# An antibody Fv against the UPF0235 protein RAS2_25690

Our target is the bacterial UPF0235 protein RAS2_25690: MSASTPNPFSRCCLPTPQGVEIKVKVVPGASRSQIAGALGDALKVQVTAPPEKGKANEAVIALLAAKFQLPRSDISLIAGATSPRKTFLVRGISLEVIVSALASS

Our starting binder is an antibody Fv: VH: EVTLKESGPALVKPTQTLTLTCTFSGFSLSTPLVAVGWIRQPPGKALEWLANILWNDMKYYNPSLKNRLTISKDTSKNQVVLTMTNMDPVDTATYYCARLVYNFYGVWGQGTMVTVSS VL: DIQMTQSPSSLSASVGDRVTITCLASEDINGWLAWYQQKPGKAPKLLIYAASSLQSGVPSRFSGSGSGTDYTLTISSLQPEDFATYYCQQALSSPYTFGGGTKVEIK

Folding the sequences together gives this model.
């Protein structure tokens, strides 16, 4: 086994024919919006938006789109609409670019 | 319809630098998600990944060979170039270039055999 | 580095047999796995990507399954043209490592 450290962000990501699925744990009502790192197999994301229907979801989409430099239409919620544990499909970006972007925060 | 072809010397002497060119058609390396990579296979042995170059010019190298490898692209010529310094007889292998998306190598060139010998 | 261990290293089977090849990753690769076929003197050919997705143009007798560290390539009814060596490859993190190969021989 090499001495390299496991990459925590890549474990949040699943490959599909349509793109990369990212597992997210959402914390609504936070003091600021940010990607707070990996939490097990999920990306911890804090948003200032309240937990009300849809508002936190749209805030996460906006944050991921800005982080990955993608249009919002390339990010869609595919699971967990009413749960803090959600899955977003991200199109048009490779795993390496995702991991690099997440590591630079 | 998508094709790649490797070109370069068949014989290299120890310590010399190997330069391989991958010429491809049927796709553009400016298309998002598309990448070209190099993989080698010593005779009778398993495949070893060498390097990838992505559409956005990000480059990834096998860390065991990082100081010896340079990858570049010329999108207007549909070419990717791999340079490997300080060649040794253990580097004797068939060298493949391949098109990839998400690190899955979907289309391969036919390969070019490179022998490193005095 | 993520090490990929294939088993068996070789096998012999008859036309029509169900053949199973396994690939073990040294750590969880979360479905970032591909299977390749290589015939003597030829370049590898992608069969399966993302653990279970069949590449276009690949016969449906090939299938992939597994999760975590354990992955399987299955040939449901072995054909004479399936004589080849099969490799798994993890696509999760650099260096993108390959298994040692499984040589399939037709009796």
């Amino acid at each position: 086994m090499s001495a390299s450290t496991p990459n925590p962000f890549s474990r949040c990501c699943l490959p599909t024919p349509q793109g990369v699925e990212i597992k997210v744990k959402v914390v609504p009502g936070a003091s600021r919006s940010q990607i707070a790192g990996a939490l097990g197999d999920a990306l911890k994301v804090q948003v200032t938006a309240p937990p009300e229907k849809g508002k936190a979801n749209e805030a996460v989409i906006a944050l991921l789109a800005a982080k990955f430099q993608l249009p919002r239409s390339d990010i869609s919620l595919i699971a967990g609409a009413t749960s803090p544990r959600k899955t977003f499909l991200v199109r048009g970006i490779s795993l390496e670019v995702i991991v690099s972007a997440l590591a630079s925060s | 319809e998508v094709t790649l072809k490797e070109s370069g010397p068949a014989l290299v002497k120890p310590t010399q630098t190997l330069t391989l060119t991958c010429t491809f058609s049927g796709f553009s390396l400016s298309t998002p998600l598309v990448a070209v990579g190099w993989i080698r296979q010593p005779p009778g042995k398993a495949l070893e990944w060498l390097a990838n170059i992505l559409w956005n010019d990000m480059k990834y190298y096998n860390p065991s060979l990082k100081n010896r490898l340079t990858i570049s692209k010329d999108t207007s010529k549909n070419q990717v170039v791999l340079t490997m310094t300080n060649m040794d007889p253990v580097d004797t292998a068939t060298y493949y270039c391949a098109r990839l998306v998400y690190n899955f190598y979907g289309v391969w060139g036919q390969g070019t055999m490179v022998t490193v010998s005095s | 580095d993520i090490q990929m261990t294939q088993s068996p290293s070789s096998l012999s089977a008859s036309v029509g047999d169900r053949v199973t090849i396994t690939c073990l990753a040294s750590e969880d690769i979360n479905g970032w796995l591909a299977w390749y076929q290589q015939k003597p003197g030829k370049a590898p050919k992608l069969l399966i990507y993302a653990a279970s997705s069949l590449q276009s143009g690949v016969p449906s007798r090939f299938s992939g399954s597994g999760s975590g560290t354990d992955y399987t390539l299955t040939i449901s009814s072995l054909q004479p043209e399936d004589f080849a060596t099969y490799y798994c490859q993890q696509a999760l993190s650099s260096p993108y490592t390959f298994g040692g190969g499984t040589k399939v021989e037709i009796k």

Every structure and binding effect I describe is a computed prediction, with no measurement behind it. Binder residues carry HC or LC, for heavy or light chain, and numbering is sequential along each chain.

The site joins two stretches of the target, roughly Ser10 to Val20 and Gly92 to Val97. LC lies mostly against the first and HC mostly against the second. Each round mutates the best design so far, which I call the template.

## The LC loops and the first stretch

Round 1 combines HC leucine 33 to glycine, LC tryptophan 32 to arginine and LC alanine 50 to methionine. The leucine rests on target Gly92, Ile93 and Ser94, and the alanine on target Pro15. The tryptophan covers target Cys13, Leu14, Pro15, Val20 and Leu95, and hydrogen-bonds to the Cys13 backbone.

The prediction for this trio: strongly affinity-reducing. No reliable pose emerges. Putting a charge on that nonpolar patch is a plausible cause, but we cannot separate the mutations.

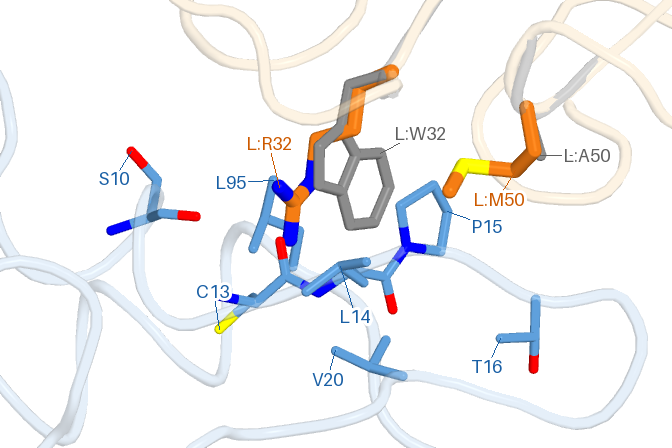
LC tryptophan 32 to arginine and alanine 50 to methionine are overlaid on the template pose near target Cys13, Pro15 and Val20, with old side chains gray, new ones orange and target residues blue. These views use one predicted model apiece and draw its polar contacts as dashes; the text follows the consensus of the predictions, so the two can differ.

Round 2 changes LC leucine 92 to aspartate, in CDR-L3, where the leucine leans on target Ser10. In simulations of the complex, the variant binds about as favorably as the template, which stays.

The pose, however, is different. The aspartate forms salt bridges with target Lys25 and Arg85, plus a backbone hydrogen bond to Arg85. The tie therefore says little about whether an acid suits the original spot.

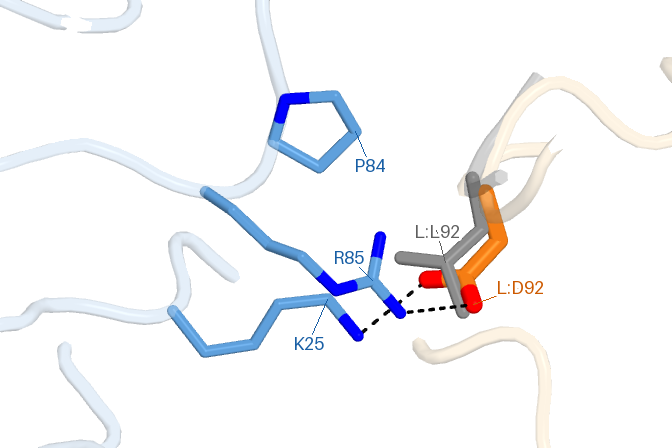
LC leucine 92 to aspartate appears near target Lys25 and Arg85, with the template laid onto the variant's pose.

Round 3 takes LC aspartate 28 to asparagine, at a CDR-L1 position that only grazes target Arg11. Here's what that does: it raises predicted affinity, and the variant becomes the template. The neutral amide grazes the arginine just as the acid does, so the contacts leave the gain unexplained.

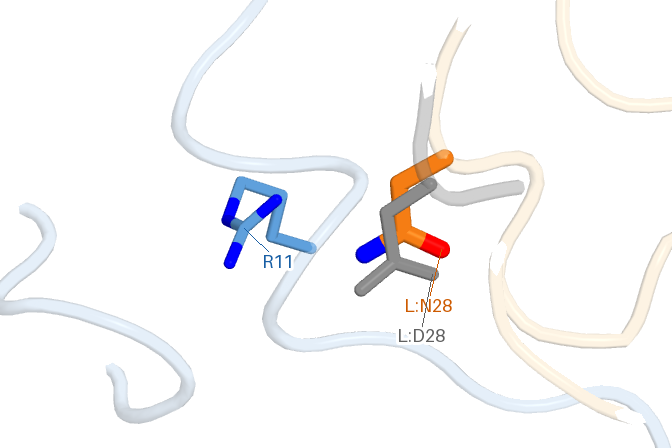
LC aspartate 28 to asparagine is shown beside target Arg11.

## The rings of CDR-H3

Round 4 is HC tyrosine 102 to lysine. The tyrosine lies against target Gly19, Val20 and Ser94 and hydrogen-bonds to the Ile93 backbone, bridging both stretches.

Our computed verdict: sharply affinity-reducing. The model finds no dependable pose. A flexible, charged chain probably cannot replace a broad ring with a well-placed hydroxyl.

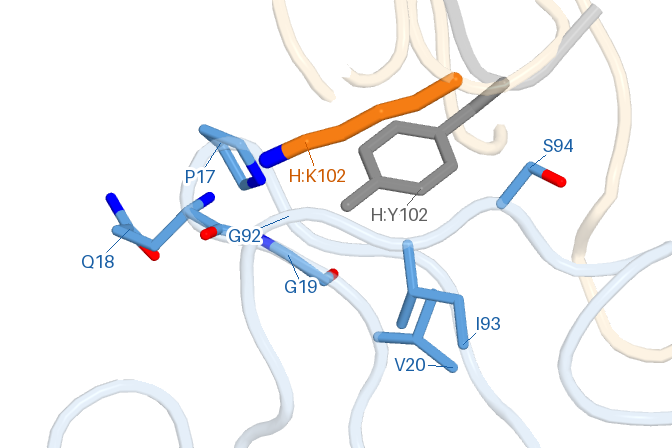
HC tyrosine 102 to lysine is overlaid on the template pose near target Gly19, Val20 and Ile93.

Round 5 changes HC phenylalanine 104 to valine. The ring sits against target Pro15. In simulations, this variant binds far less favorably than the template, and its placement is uncertain. Aromatic faces pair well with proline, and valine is likely too short to supply that contact.

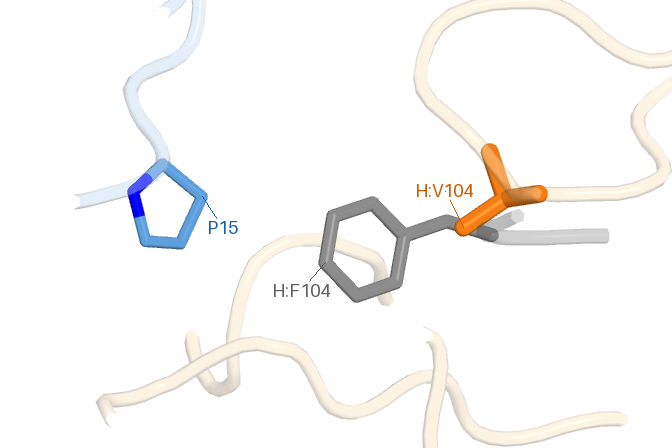
HC phenylalanine 104 to valine is shown beside target Pro15.

## Around target Glu96

Round 6 takes HC tyrosine 60 to serine, in CDR-H2, where the ring presses on target Glu96. Here's what the mutation does: it raises modelled affinity, and we carry it forward.

The serine hydrogen-bonds to that glutamate, and its neighbors adjust. HC Leu54 and Met58 now reach target Glu96, and HC Trp55 reaches target Val97. Meanwhile HC Leu33 and Tyr102 leave target Ser94, and the latter loses its bond to target Ile93. A small hydroxyl side chain may suit the carboxylate while letting the loop settle closer.

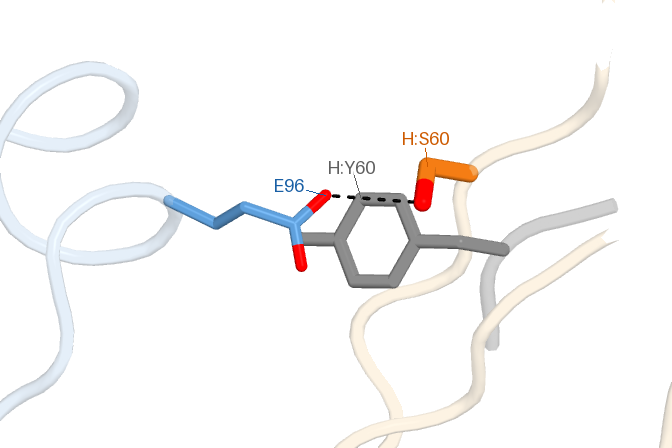
HC tyrosine 60 to serine is shown beside target Glu96.

Round 7 is HC methionine 58 to aspartate. The methionine lies along the target helix at Glu96, Val97 and Ser100. The predicted effect: heavily affinity-reducing. Without a trustworthy pose, I can only infer that aspartate gives up nonpolar contact and is repelled by the glutamate.

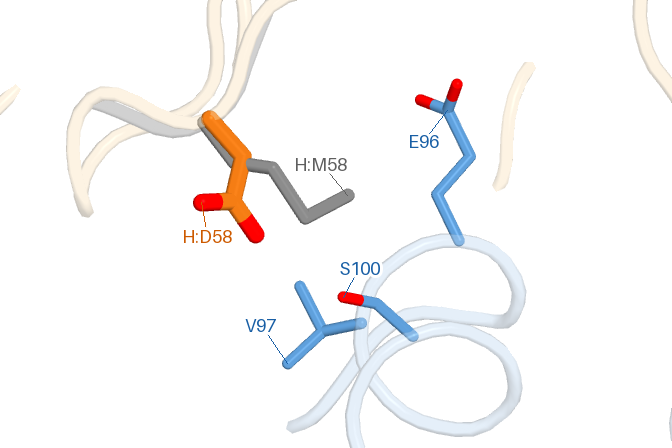
HC methionine 58 to aspartate is overlaid on the template pose near target Glu96, Val97 and Ser100.

Round 8 changes LC tyrosine 96 to phenylalanine. This CDR-L3 tyrosine both touches target Glu96 and hydrogen-bonds to it. In the simulated complex, the variant binds much less favorably than the template.

The ring keeps its contact, but the hydrogen bond is gone. Since only the hydroxyl differs, this is good evidence that the carboxylate needs a donor here.

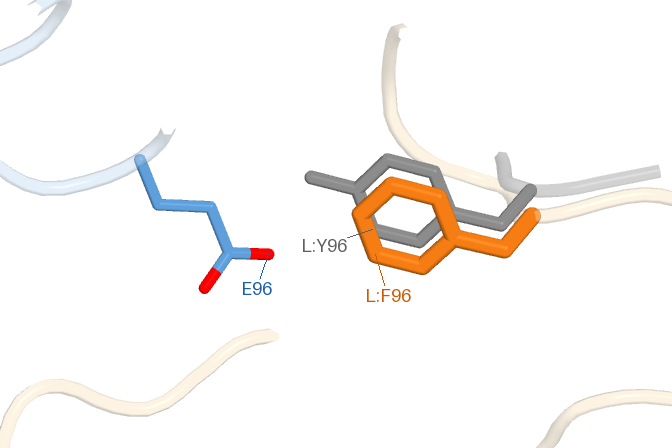
LC tyrosine 96 to phenylalanine is shown beside target Glu96.

## The target's loops and the rim of the site

Round 9 combines HC tyrosine 102 to tryptophan, LC tyrosine 49 to asparagine and LC serine 93 to arginine. The HC tyrosine now contacts target Gly19, Val20 and Ile93 and bonds to the Gly92 backbone. The LC tyrosine, in the framework, touches target Pro17, while the serine has no lasting partner.

Here's what the set does: it lowers predicted affinity steeply, leaving no clear pose. Tryptophan may be too bulky between the target's loops, though any of the mutations could be responsible.

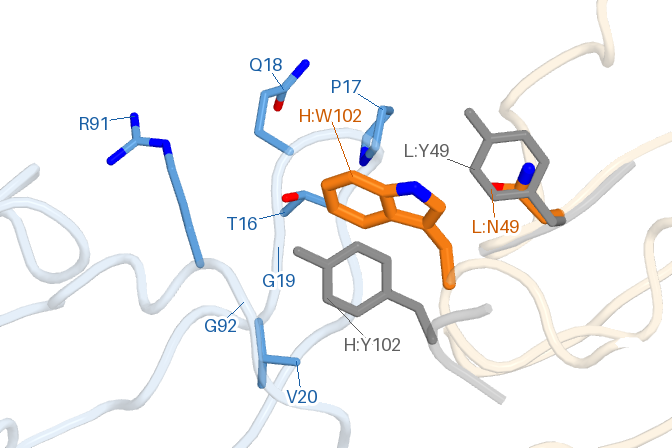
HC tyrosine 102 to tryptophan and LC tyrosine 49 to asparagine are overlaid on the template pose near target Pro17, Gly19 and Gly92.

Round 10 takes LC leucine 92 to threonine, with the leucine still resting on target Ser10. The computed verdict: affinity-reducing.

Threonine hydrogen-bonds to that serine, while LC Tyr49 loses touch with target Pro17. In this pose, a bond that must compete with water may be worth less than leucine's packing.

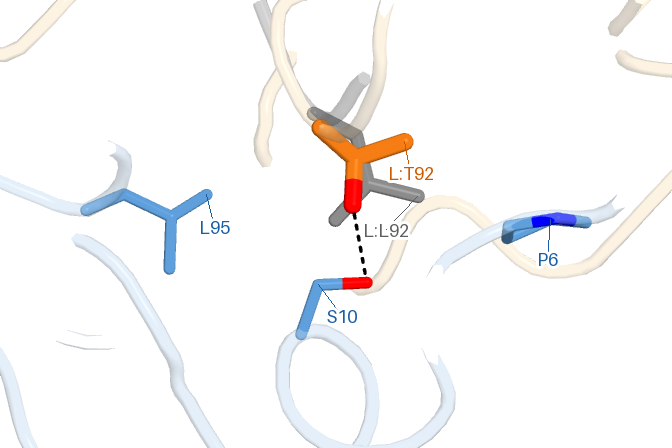
LC leucine 92 to threonine is shown with target Pro6, Ser10 and Leu95.

Round 11 is LC asparagine 30 to phenylalanine. The asparagine hydrogen-bonds to the target backbone at Arg11 and Cys13 and touches Leu14. In simulations, the variant binds far less favorably than the template, with no settled pose. A phenyl ring cannot make those bonds and probably crowds the backbone as well.

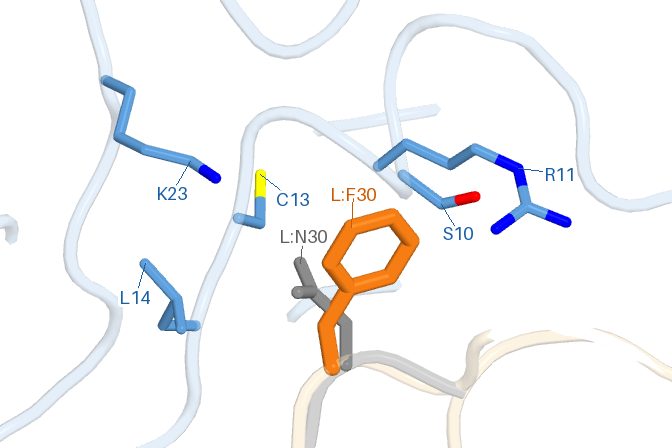
LC asparagine 30 to phenylalanine is overlaid on the template pose near target Arg11, Cys13 and Leu14.

Round 12 moves next door, changing LC glycine 31 to phenylalanine. The glycine just brushes target Pro15. Here's what the ring does: it lowers computed affinity.

It does reach target Leu14 and Pro15, so added contact is no guarantee of a gain. Perhaps glycine allows a loop shape that a large residue strains.

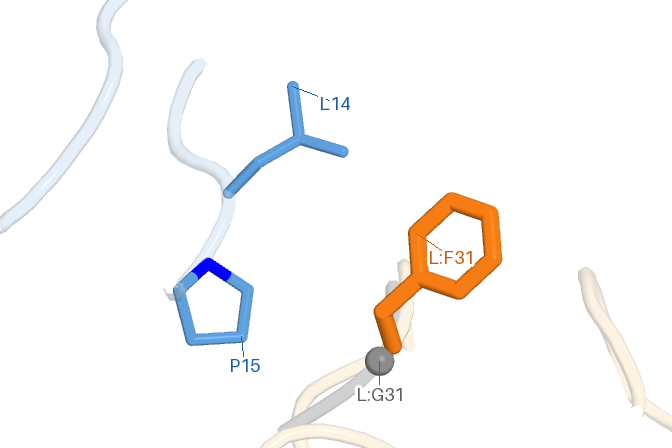
LC glycine 31 to phenylalanine is shown beside target Leu14 and Pro15.

Round 13 combines HC leucine 33 to lysine, LC asparagine 28 to aspartate and LC tyrosine 49 to leucine. On the target, the old leucine contacts Gly92 and Ile93, the asparagine skims Arg11, and the tyrosine meets Pro17.

The prediction for this set: affinity-enhancing. All three enter the template, undoing round 3.

HC Lys33 lies against target Gly92, and their backbones share a hydrogen bond. LC Asp28 makes a backbone hydrogen bond to target Arg11. LC Leu49 stays on target Pro17, joined by LC Ser53, and HC Tyr102 gains packing against target Gln18 and Gly92. Neither new charge forms a salt bridge, so a closer fit may be the reason, but no single mutation can take the credit.

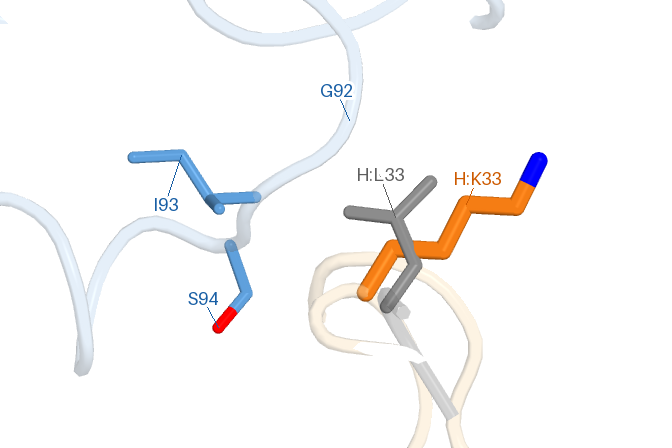
HC leucine 33 to lysine is shown with target Gly92, Ile93 and Ser94.

## Along the strand at target Cys13 to Pro15

Round 14 changes LC tryptophan 32 to tyrosine. The tryptophan still spans target Cys13, Leu14, Pro15, Val20 and Leu95 and bonds to the Cys13 backbone. In the simulated complex, the variant binds much less favorably than the template and cannot be placed reliably. Even another aromatic falls short, which suggests that the patch needs the indole's breadth, its hydrogen-bond geometry, or both.

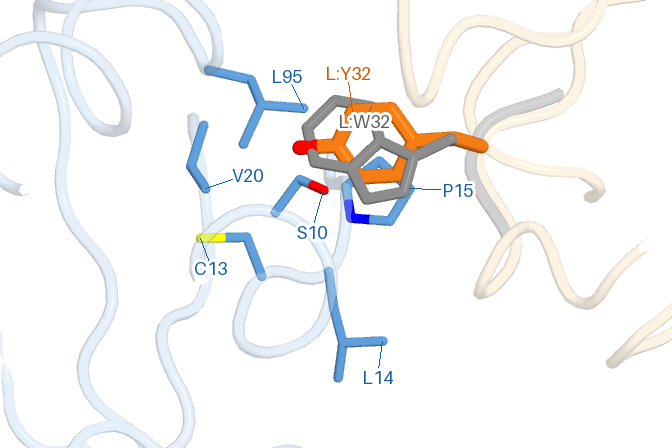
LC tryptophan 32 to tyrosine is overlaid on the template pose near target Cys13, Pro15 and Leu95.

Round 15 joins HC lysine 33 to leucine with LC asparagine 30 to serine and LC glycine 31 to serine. The lysine bonds to the target backbone at Gly92 and the asparagine at Arg11 and Cys13, while the glycine hardly reaches Pro15.

Here's what they do together: they lower predicted affinity greatly. HC Leu33 touches target Gly92 and Ile93 without the backbone bond, and LC Ser30 merely skims target Cys13 to Pro15. LC Ser31 meets target Pro15, and HC Asn103 picks up target Leu95. The lost hydrogen bonds likely outweigh these additions, though we cannot apportion the blame.

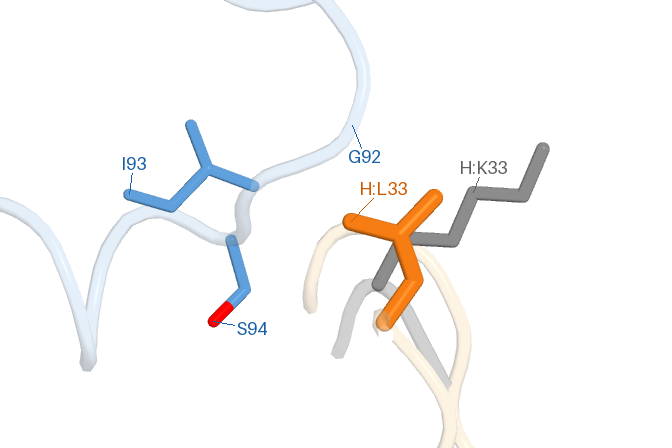
HC lysine 33 to leucine is shown with target Gly92, Ile93 and Ser94.

Round 16 stays within LC: aspartate 28 to tyrosine, glycine 31 to valine and alanine 50 to glutamine. The aspartate has its backbone bond to target Arg11, the glycine grazes target Pro15, and the alanine sits against that proline.

The computed verdict: severely affinity-reducing. No convincing pose results. Every replacement is larger, so crowding is a reasonable guess for the group.

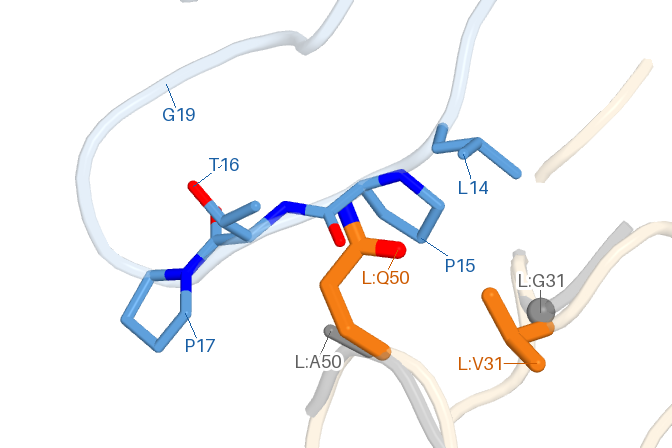
LC alanine 50 to glutamine and glycine 31 to valine are overlaid on the template pose near target Leu14, Pro15 and Pro17.

Round 17 takes LC alanine 50 to aspartate, in CDR-L2, where the methyl group nestles against target Pro15. In simulations, this variant binds far less favorably than the template, and its pose is unresolved. The space probably suits a small nonpolar group, a reading consistent with the methionine and glutamine combinations. Burying a charge would add to the cost.

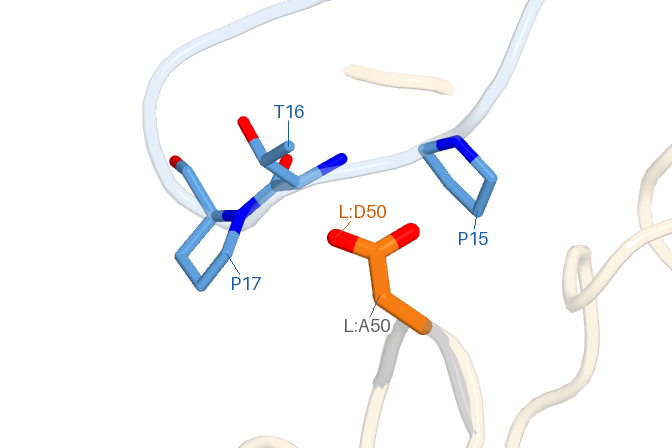
LC alanine 50 to aspartate is overlaid on the template pose near target Pro15, Thr16 and Pro17.

## The whole interface

The best design overall is the template from round 13: VH: EVTLKESGPALVKPTQTLTLTCTFSGFSLSTPKVAVGWIRQPPGKALEWLANILWNDMKSYNPSLKNRLTISKDTSKNQVVLTMTNMDPVDTATYYCARLVYNFYGVWGQGTMVTVSS VL: DIQMTQSPSSLSASVGDRVTITCLASEDINGWLAWYQQKPGKAPKLLILAASSLQSGVPSRFSGSGSGTDYTLTISSLQPEDFATYYCQQALSSPYTFGGGTKVEIK

It is predicted to bind far better than the start, and differs from it by HC leucine 33 to lysine, HC tyrosine 60 to serine and LC tyrosine 49 to leucine. Its modelled interface is a confident one.

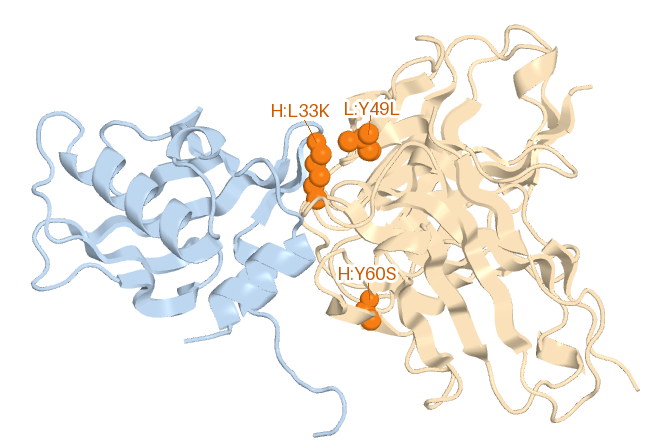
The final complex shows the target in pale blue and the binder in pale orange, with side chains that differ from the start as orange spheres.

So what does this target want? Along its first stretch, the predictions favor tryptophan at LC 32 over the nonpolar patch, asparagine at LC 30 for the backbone, and an aromatic ring at HC 104 against target Pro15. They favor keeping LC Gly31 and Ala50 small, and leucine over threonine at LC 92.

Between the stretches, they favor tyrosine at HC 102. At target Glu96, they favor hydroxyl donors, a short one from HC Ser60 and a long one from LC Tyr96, with nonpolar HC Met58 alongside. HC Lys33 and LC Leu49 have support only as part of a combination.

The predictions argue against an acid beside target Glu96, bulk or charge crowded against target Pro15, and any trimming of the rings and hydrogen-bonding groups at the center of the site.